# Minibinder variants against a DUF4426 domain protein from Aeromonas

The binder covered a mixed surface on the Aeromonas DUF4426 domain-containing protein, where several strands met short helices and loops. Aromatic side chains lay there among polar and acidic ones. The binder was an 85-residue minibinder with three helices. All structures and binding changes described here were computational predictions, not laboratory observations.

Target sequence: MRAWLGALLGMMLALPSQAEQVKEVGPWNVHYSAFASSFLTPEVATQYQVERSRYNGVINIAVQDKQGVSQTVGIVGEARNLTGTVRTLTFREVKEGKAIYYLAELPYRNEDTYRISLTLMGNGKQWPLEFQHTFYVE

Starting binder: SERRRVYRRAMTLFAEIQELAVKYRKLVKEGGPDADKAAVASLRVEVRAEYEKLAADNPEQQFPPFNMMKRQLQAAIDKDKELQQ

Modelled complex:
């Protein structure tokens, strides 16, 4: 127990400042990430109907208002890589308690840099969100 | 390569977090010793700290957020509970 308490305190003091990326988008703070589907365990990937593969990525979007409350939104968008490939992103909503987030799959090849262009829709309005991610086949 | 080594380390840490969450839930369900539950909880904290440090040290690799991993681990635990009825 003594070593455990020290580890806990060390973790709180060492928390990274950039574990999740955030952009202010209209009335919202939008948290976004992109990662290889192989980070999901087989059980979790199956539950969310994500094909687990070293060639398949996941785009994760969480929309919150300025008070940090999760929002239900519409999301459409695409990902375009440097060779001109365009892939439509199909988002699935996931609700867990008060948390709401959106997952889309994005197949990739080694060193694919995708520009991800999204339109977020809510309250009769729409807002753009763009970000970039480079995938590696590991 | 260094990038591949970091990626595989992140995947290992992610899998360890899930295994420890499942082990903790099993100990709670079966009424296991408080010391064993505390040991598993402490290991989860240690593994989370390693994951977050690895992510902070390698920002270009954009690892999954811990909160996403936590939610997905809870969903796996809940499914396992339902199957064991």
């Amino acid at each position: 127990m003594r070593a455990w308490l020290g580890a806990l305190l060390g973790m709180m003091l060492a928390l990274p400042s950039q574990a999740e990326q955030v952009k202010e988008v209209g009335p919202w703070n939008v948290h976004y990430s992109a990662f290889a589907s192989s980070f999901l365990t087989p059980e979790v990937a199956t539950q969310y109907q994500v094909e687990r593969s070293r060639y398949n990525g996941v785009i994760n979007i969480a929309v919150q208002d300025k008070q940090g409350v999760s929002q239900t939104v519409g999301i459409v968008g695409e990902a375009r890589n440097l060779t001109g490939t365009v892939r439509t992103l199909t988002f699935r909503e996931v609700k867990e308690g008060k948390a709401i987030y959106y997952l889309a799959e994005l197949p990739y090849r080694n060193e694919d840099t995708y520009r991800i262009s999204l339109t977020l829709m809510g309250n009769g309005k729409q807002w753009p969100l763009e970000f970039q991610h480079t995938f590696y086949v590991e | 390569s260094e990038r591949r080594r970091v990626y595989r380390r992140a995947m290992t840490l992610f899998a360890e977090i899930q295994e420890l969450a499942v082990k903790y839930r099993k100990l709670v369900k079966e009424g296991g010793p408080d010391a064993d539950k505390a040991a598993v909880a402490s290991l989860r904290v240690e593994v989370r700290a390693e994951y977050e440090k690895l992510a902070a040290d390698n920002p270009e690799q954009q690892f999954p957020p811990f909160n996403m991993m936590k939610r997905q681990l809870q969903a796996a635990i809940d499914k396992d509970k339902e199957l064991q009825q």

At the start, binder helix 1 ran past target S38, F39, T41 and E138. The loop before helix 3 lay against target F35, F39 and H133, and helix 3 reached target V44, Y48, E96 and Y101. Each round applied one or two swaps to the incumbent, the best design up to that point. Swaps always refer to binder residues.

## Helix 2 and the loop

Round 1 tested E52D in helix 2, where the glutamate only grazed target L15. With the swap applied, predicted binding was reduced, and the starting design remained the incumbent. The variant could not be placed reliably on the target. Aspartate keeps the charge on a shorter side chain, so reach may have mattered, but so faint a contact explained little.

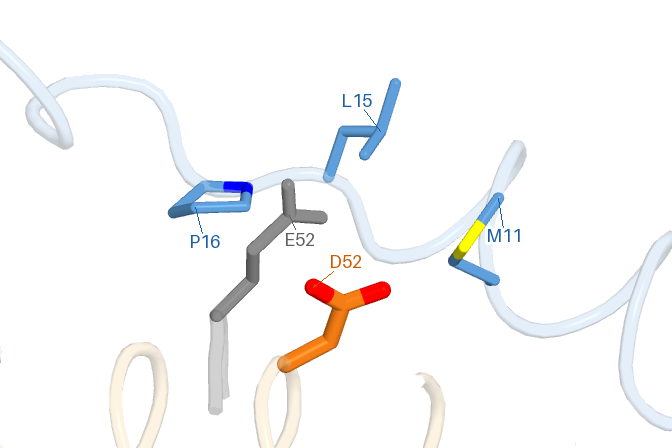
E52D overlaid on the earlier pose near target M11, L15 and P16, with the old side chain in gray, the new one in orange and target residues in blue. The close-ups each come from a single predicted structure, whose polar contacts are dashed; only those that persist from model to model count as bonds in the text.

Round 2 made the loop swap F63S, at a phenylalanine that rested against target F39. Introducing it lowered predicted affinity sharply, and no dependable pose emerged. Serine is small and polar, and probably could not replace the nonpolar surface that one aromatic ring offered the other.

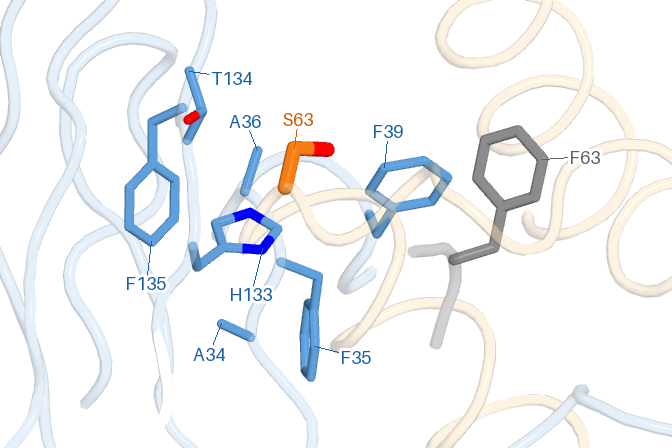
F63S overlaid on the earlier pose near target F35, F39 and H133.

Round 3 tried Q62W next door, where the glutamine lay against target H133 and hydrogen-bonded to it. The model expected binding to fall steeply. The variant's position was uncertain, but the bulky, rigid indole may have been hard to fit beside the target strand.

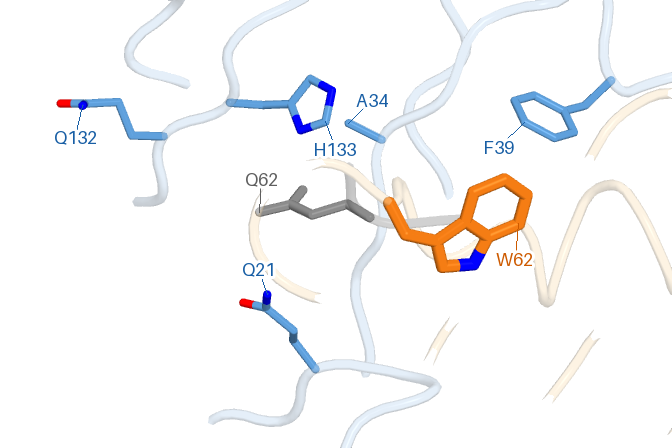
Q62W overlaid on the earlier pose near target Q21, Q132 and H133.

## Along the helices

Round 4 applied A75Y+A76N to helix 3. Both alanines brushed target Q47, and binder A75 also skimmed target Y48 and E96. The variant was predicted to bind less tightly than the incumbent and had no well-defined pose. Larger side chains may have crowded this edge of the site, though neither swap was tested separately.

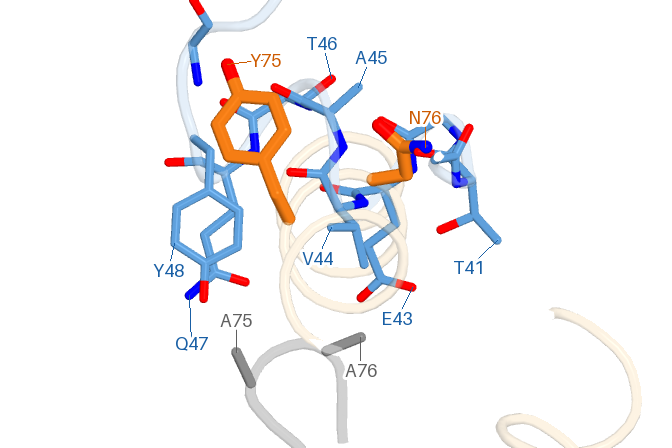
A75Y+A76N overlaid on the earlier pose near target V44, Q47 and Y48.

Round 5 combined R3E+A39L. Binder R3, in helix 1, leaned on target Y136 and formed a salt bridge with target E138, while binder A39, in helix 2, had no lasting target contact. With the pair applied, computed binding was reduced, and the complex was poorly defined. Repulsion between the new glutamate and target E138 was plausible, but the leucine could also have contributed.

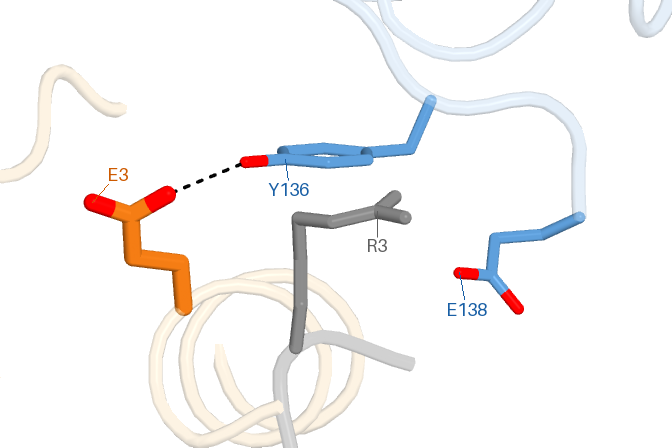
R3E with target Y136 and E138.

Round 6 tested E52L, at the helix 2 glutamate that grazed target L15. Introducing leucine greatly lowered predicted affinity and left no trustworthy pose. Both a shorter acid and a hydrophobic residue had now fared worse than glutamate. Its slight target contact did not account for that, and a role within the binder itself was only a possibility.

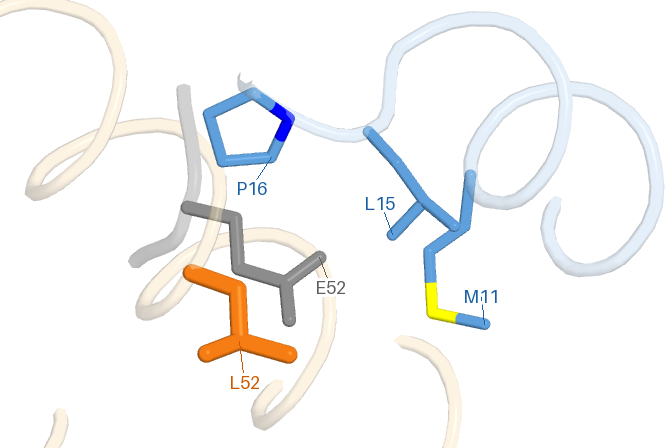
E52L overlaid on the earlier pose near target M11, L15 and P16.

Round 7 paired Y7L+S42M. Binder Y7, in helix 1, hydrogen-bonded to target S38 and lay against target F39 and E138, whereas binder S42, in helix 2, had no regular target partner. The model expected binding to hold, and the incumbent stayed. Leucine kept the packing without the hydrogen bond, and methionine made no stable contact. The pose shifted, bringing binder R8 into a salt bridge with target E138 and binder R3 into a hydrogen bond with target Y136, while binder Q62 lost its bond to target H133. Gains and losses may have cancelled.

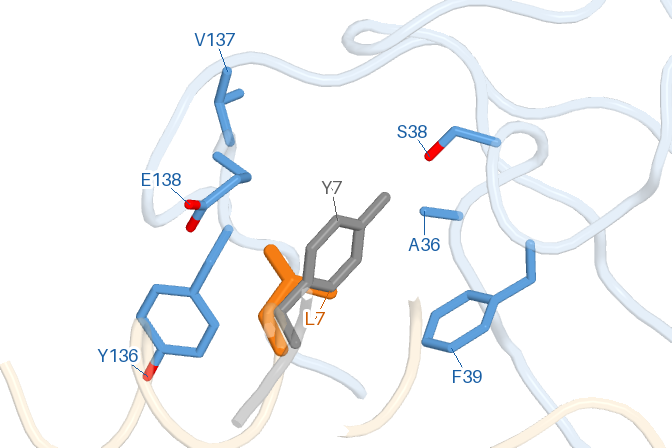
Y7L with target S38, F39 and E138.

Round 8 made F14L in helix 1, at another ring that sat against target F39. Taken alone, this swap was predicted to give looser binding than the incumbent. No reliable pose was found. Leucine is hydrophobic too, which suggested that the size or flat face of phenylalanine mattered here.

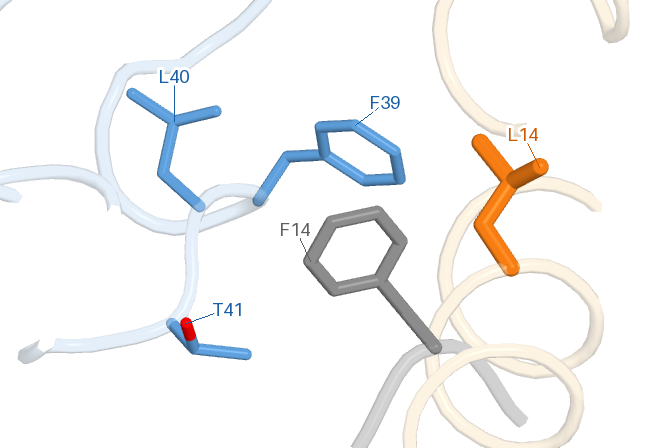
F14L with target F39, L40 and T41.

## Helix 3 and the far end of helix 1

Round 9 applied R71D+Q72M to helix 3. Binder R71 lay across target E96, A99 and Y101, and binder Q72 met target V44 and Y48. With both swaps applied, predicted binding was greatly enhanced, and the variant became the incumbent. The aspartate stayed against target A99 and Y101 and added a hydrogen bond to Y101, while the methionine contacted target V44 and E96. The pose also shifted, bringing binder Q18 against target L40 and V44, and binder V22 against target E43.

A carboxylate is a good acceptor for a tyrosine hydroxyl, and flexible, nonpolar methionine suits a valine neighbor. Either swap, or the reseating of helix 1 that came with them, could have supplied the gain.

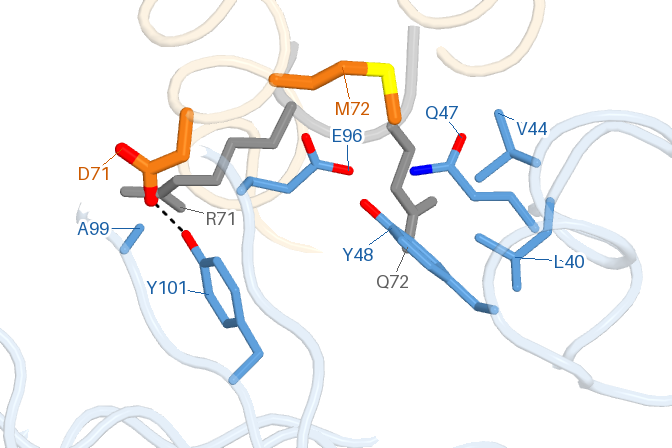
R71D+Q72M with target V44, Y48, E96, A99 and Y101.

Round 10 tested R25T in helix 1, where the new incumbent's arginine hydrogen-bonded to target Q47. Introducing threonine lowered modelled affinity, and the swap was dropped. Threonine made no lasting target contact, probably because it was too short to span the gap. A new contact between binder M69 and target Y48 apparently did not compensate.

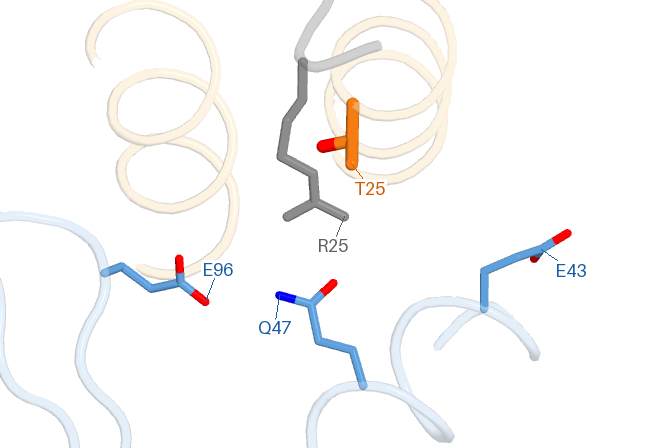
R25T with target E43, Q47 and E96.

Round 11 combined Q18I+R25K in helix 1. Binder Q18 hydrogen-bonded to the backbone of target F39 and T41 and nestled against target L40, T41 and V44, while binder R25 bonded to target Q47. For this pair, the model expected binding to fall a long way. Isoleucine touched only target T41, lysine found no stable partner, and the pose shifted, parting binder V22 from target E43. An isoleucine side chain cannot form hydrogen bonds, a likely cost, although its share could not be separated from that of the lysine.

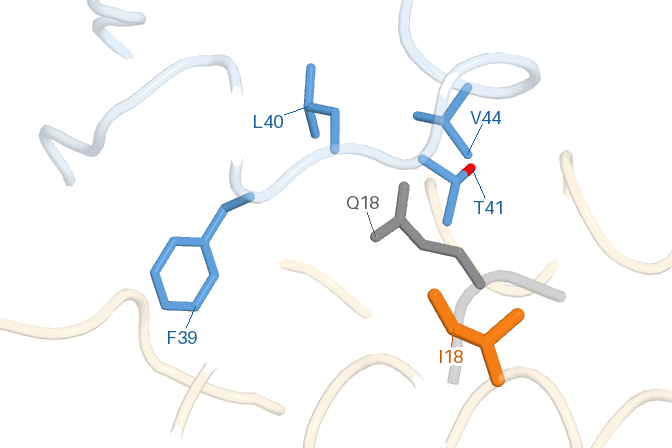
Q18I with target F39, L40, T41 and V44.

Round 12 tried Q18L+Q62I, replacing the same backbone-binding glutamine and the loop glutamine bonded to target H133. The variant was predicted to bind far less tightly than the incumbent and could not be placed with confidence. Both swaps exchanged an amide for a hydrocarbon. The result fitted a need for hydrogen bonding at binder position 18, but branched isoleucine may also have suited the loop poorly.

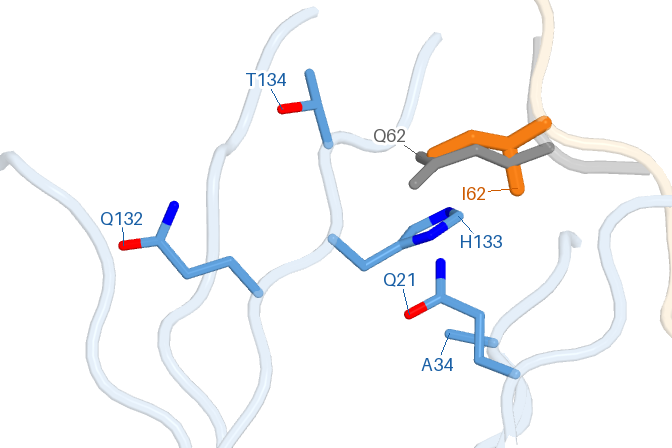
Q62I overlaid on the earlier pose near target Q132, H133 and T134.

Round 13 made F66T at the start of helix 3, where the phenylalanine had only a glancing contact with target Q18. With F66T applied, predicted binding was enhanced, and it joined R71D+Q72M in the incumbent. Threonine itself had no consistent target contact. Binder N67 came to rest on target Y101, while binder A10 left target F39 and binder Q62 lost its hydrogen bond to target H133. Removing a large, little-used ring may have let helix 3 settle, though the contacts gave no firm explanation.

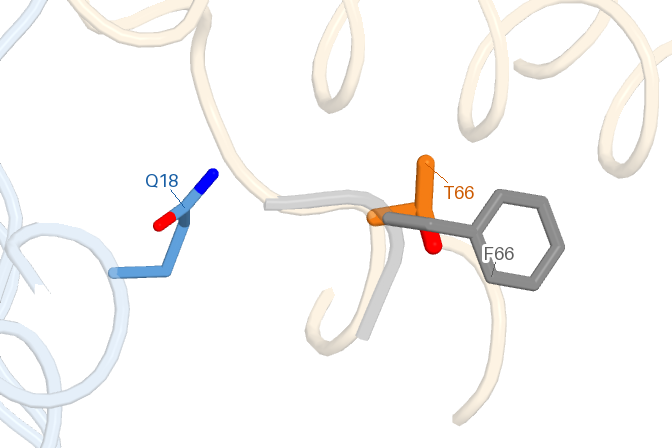
F66T with target Q18.

## The side facing target S38 and E138

Round 14 paired M11K+P59A. Binder M11, in helix 1, covered target S38 and F39, and binder P59, in the loop, just reached target Q18. Introducing the pair kept predicted affinity about level, and it was not carried forward. Lysine preserved the packing and added a hydrogen bond to target S38, while alanine remained as marginal as proline. Elsewhere, the backbone of binder F63 bonded to target Q21, and binder Q62 lost its packing with target H133. The long hydrocarbon stem of lysine probably stood in for methionine.

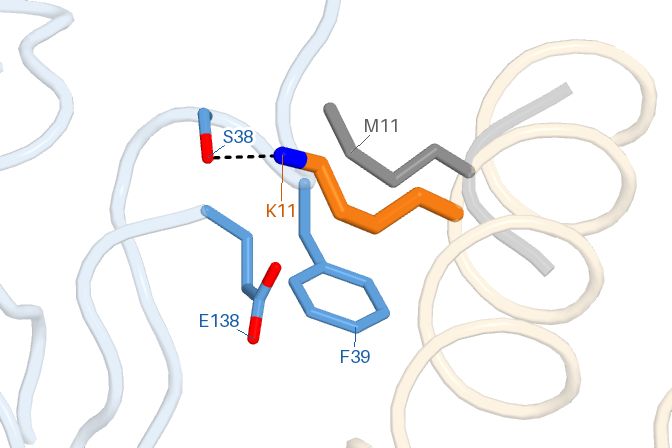
M11K with target S38, F39 and E138.

Round 15 tested Y7R, at a tyrosine that by then lay against target F39 and E138 without bonding to target S38. For this swap, the model expected binding to hold, so the incumbent was retained. Arginine kept only the contact with target E138. Together with round 7, this suggested that binder position 7 did not require an aromatic ring.

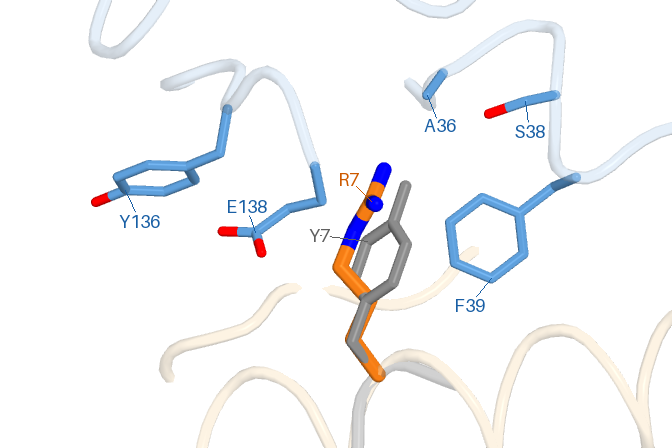
Y7R with target S38, F39 and E138.

Round 16 made R3K, at an arginine that in this incumbent only skimmed target Y136 and E138. The variant was predicted to bind about as tightly as the incumbent and did not replace it. Lysine had no persistent target contact, and binder Q62 and N67 lost their packing with target H133 and Y101, respectively. The swap preserved the positive charge at a peripheral position, which may be why it mattered little.

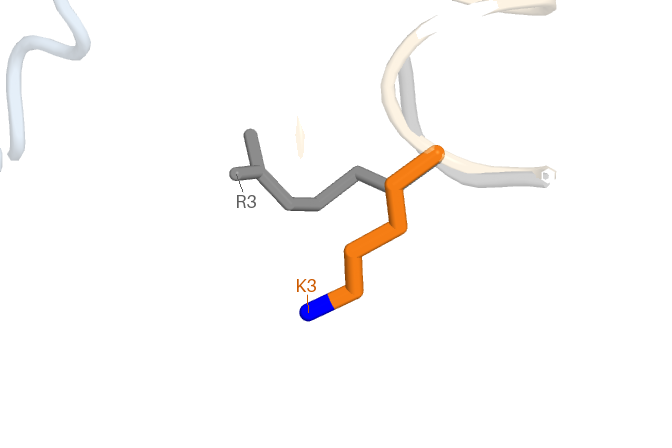
R3K, with the old binder overlaid on the new pose and no target residue near enough to draw.

## Around target H133 and E96

Round 17 tried Q62N, shortening the loop glutamine that rested on target H133. With the swap applied, computed binding was roughly maintained, and the incumbent stood. Asparagine only brushed target A34 and H133, so close packing at this position seemed to contribute little in this design.

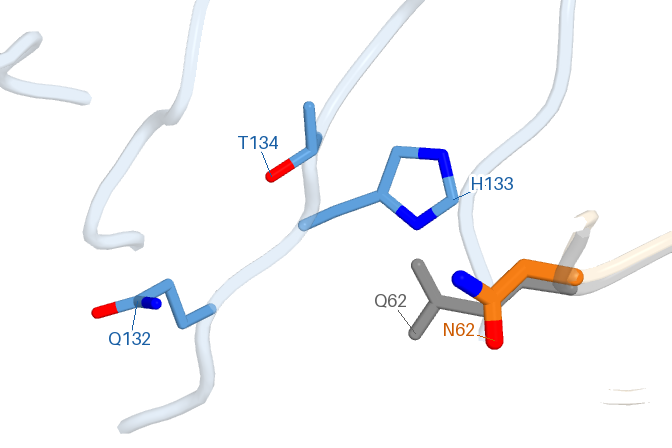
Q62N with target Q132, H133 and T134.

Round 18 tested A75N in helix 3, where alanine lightly touched target E96 and G97. Introducing asparagine left predicted affinity about the same, and the swap was not kept. The new side chain met both residues more fully, and packing appeared between binder R4 and target E138 and between binder M72 and target Y48. The extra contact may have been offset by the cost of taking water away from a polar amide.

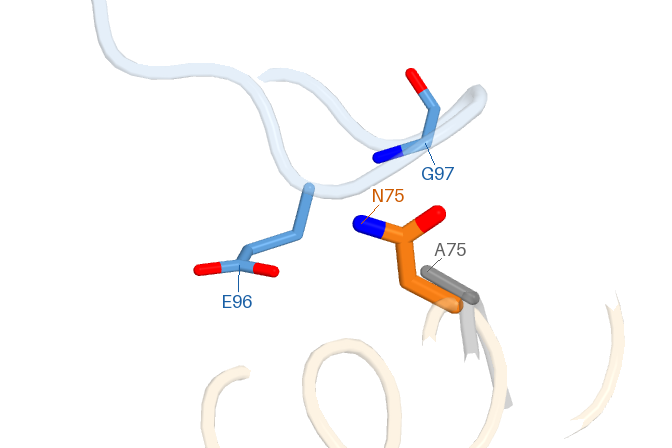
A75N with target E96 and G97.

Round 19 combined K26H+Q62R. Binder K26, in helix 1, had no regular target contact, and binder Q62 rested on target H133. The model expected binding to hold, and the incumbent was unchanged. The new histidine found no target partner, while arginine lay against target H133 and hydrogen-bonded to the backbone of target Q132. Its flexibility may have let it fit where tryptophan apparently had not, although those swaps were made on different incumbents.

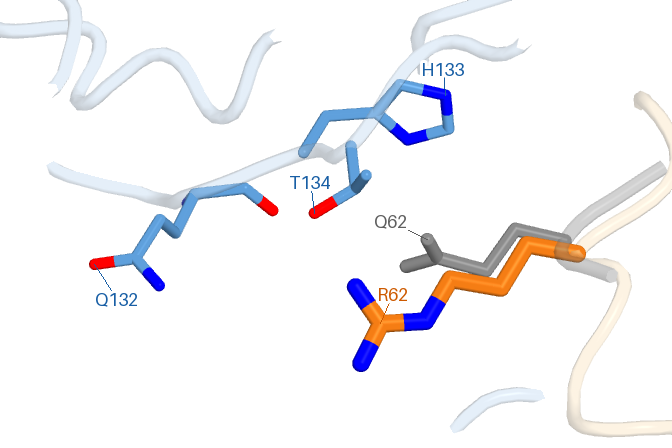
Q62R with target Q132, H133 and T134.

## The whole interface

The best design was the round 13 incumbent, carrying R71D+Q72M+F66T. Its predicted binding was far better than that of the start, and its interface was modelled with confidence.

Final binder: SERRRVYRRAMTLFAEIQELAVKYRKLVKEGGPDADKAAVASLRVEVRAEYEKLAADNPEQQFPPTNMMKDMLQAAIDKDKELQQ

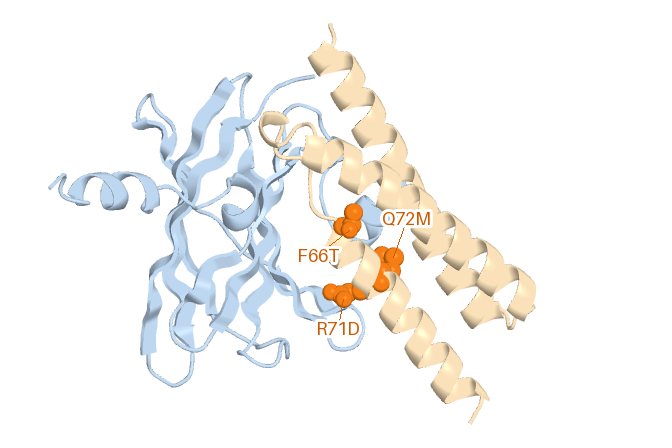
The final complex, with the target in pale blue, the binder in pale orange and the side chains changed by F66T+R71D+Q72M as orange spheres.

The predictions favored a nonpolar cover over target F39, supplied by binder Y7, M11, F14, F63 and P64, with phenylalanine preferred at positions 14 and 63. Further along helix 1, they favored a glutamine at binder position 18 to bond with the target backbone, though it was only ever changed in pairs, and a long arginine at 25 to reach target Q47. On helix 3, they favored small, polar threonine over phenylalanine at 66, along with the pairing of aspartate at 71 and methionine at 72. In that arrangement, binder N67, M68 and D71 gathered around target Y101, binder M68 and M69 covered target Y48, and binder M72 met target E96.

Binder positions 7 and 11 tolerated other side chains with substantial hydrocarbon portions, and 62 accepted polar residues both short and long. The predictions argued against tryptophan at 62, aspartate or leucine in place of binder E52, and the pairs R3E+A39L and A75Y+A76N. Across the main contact surface, they favored keeping the two phenylalanines against target F39 and avoiding purely hydrophobic side chains where the target backbone offered hydrogen bonds.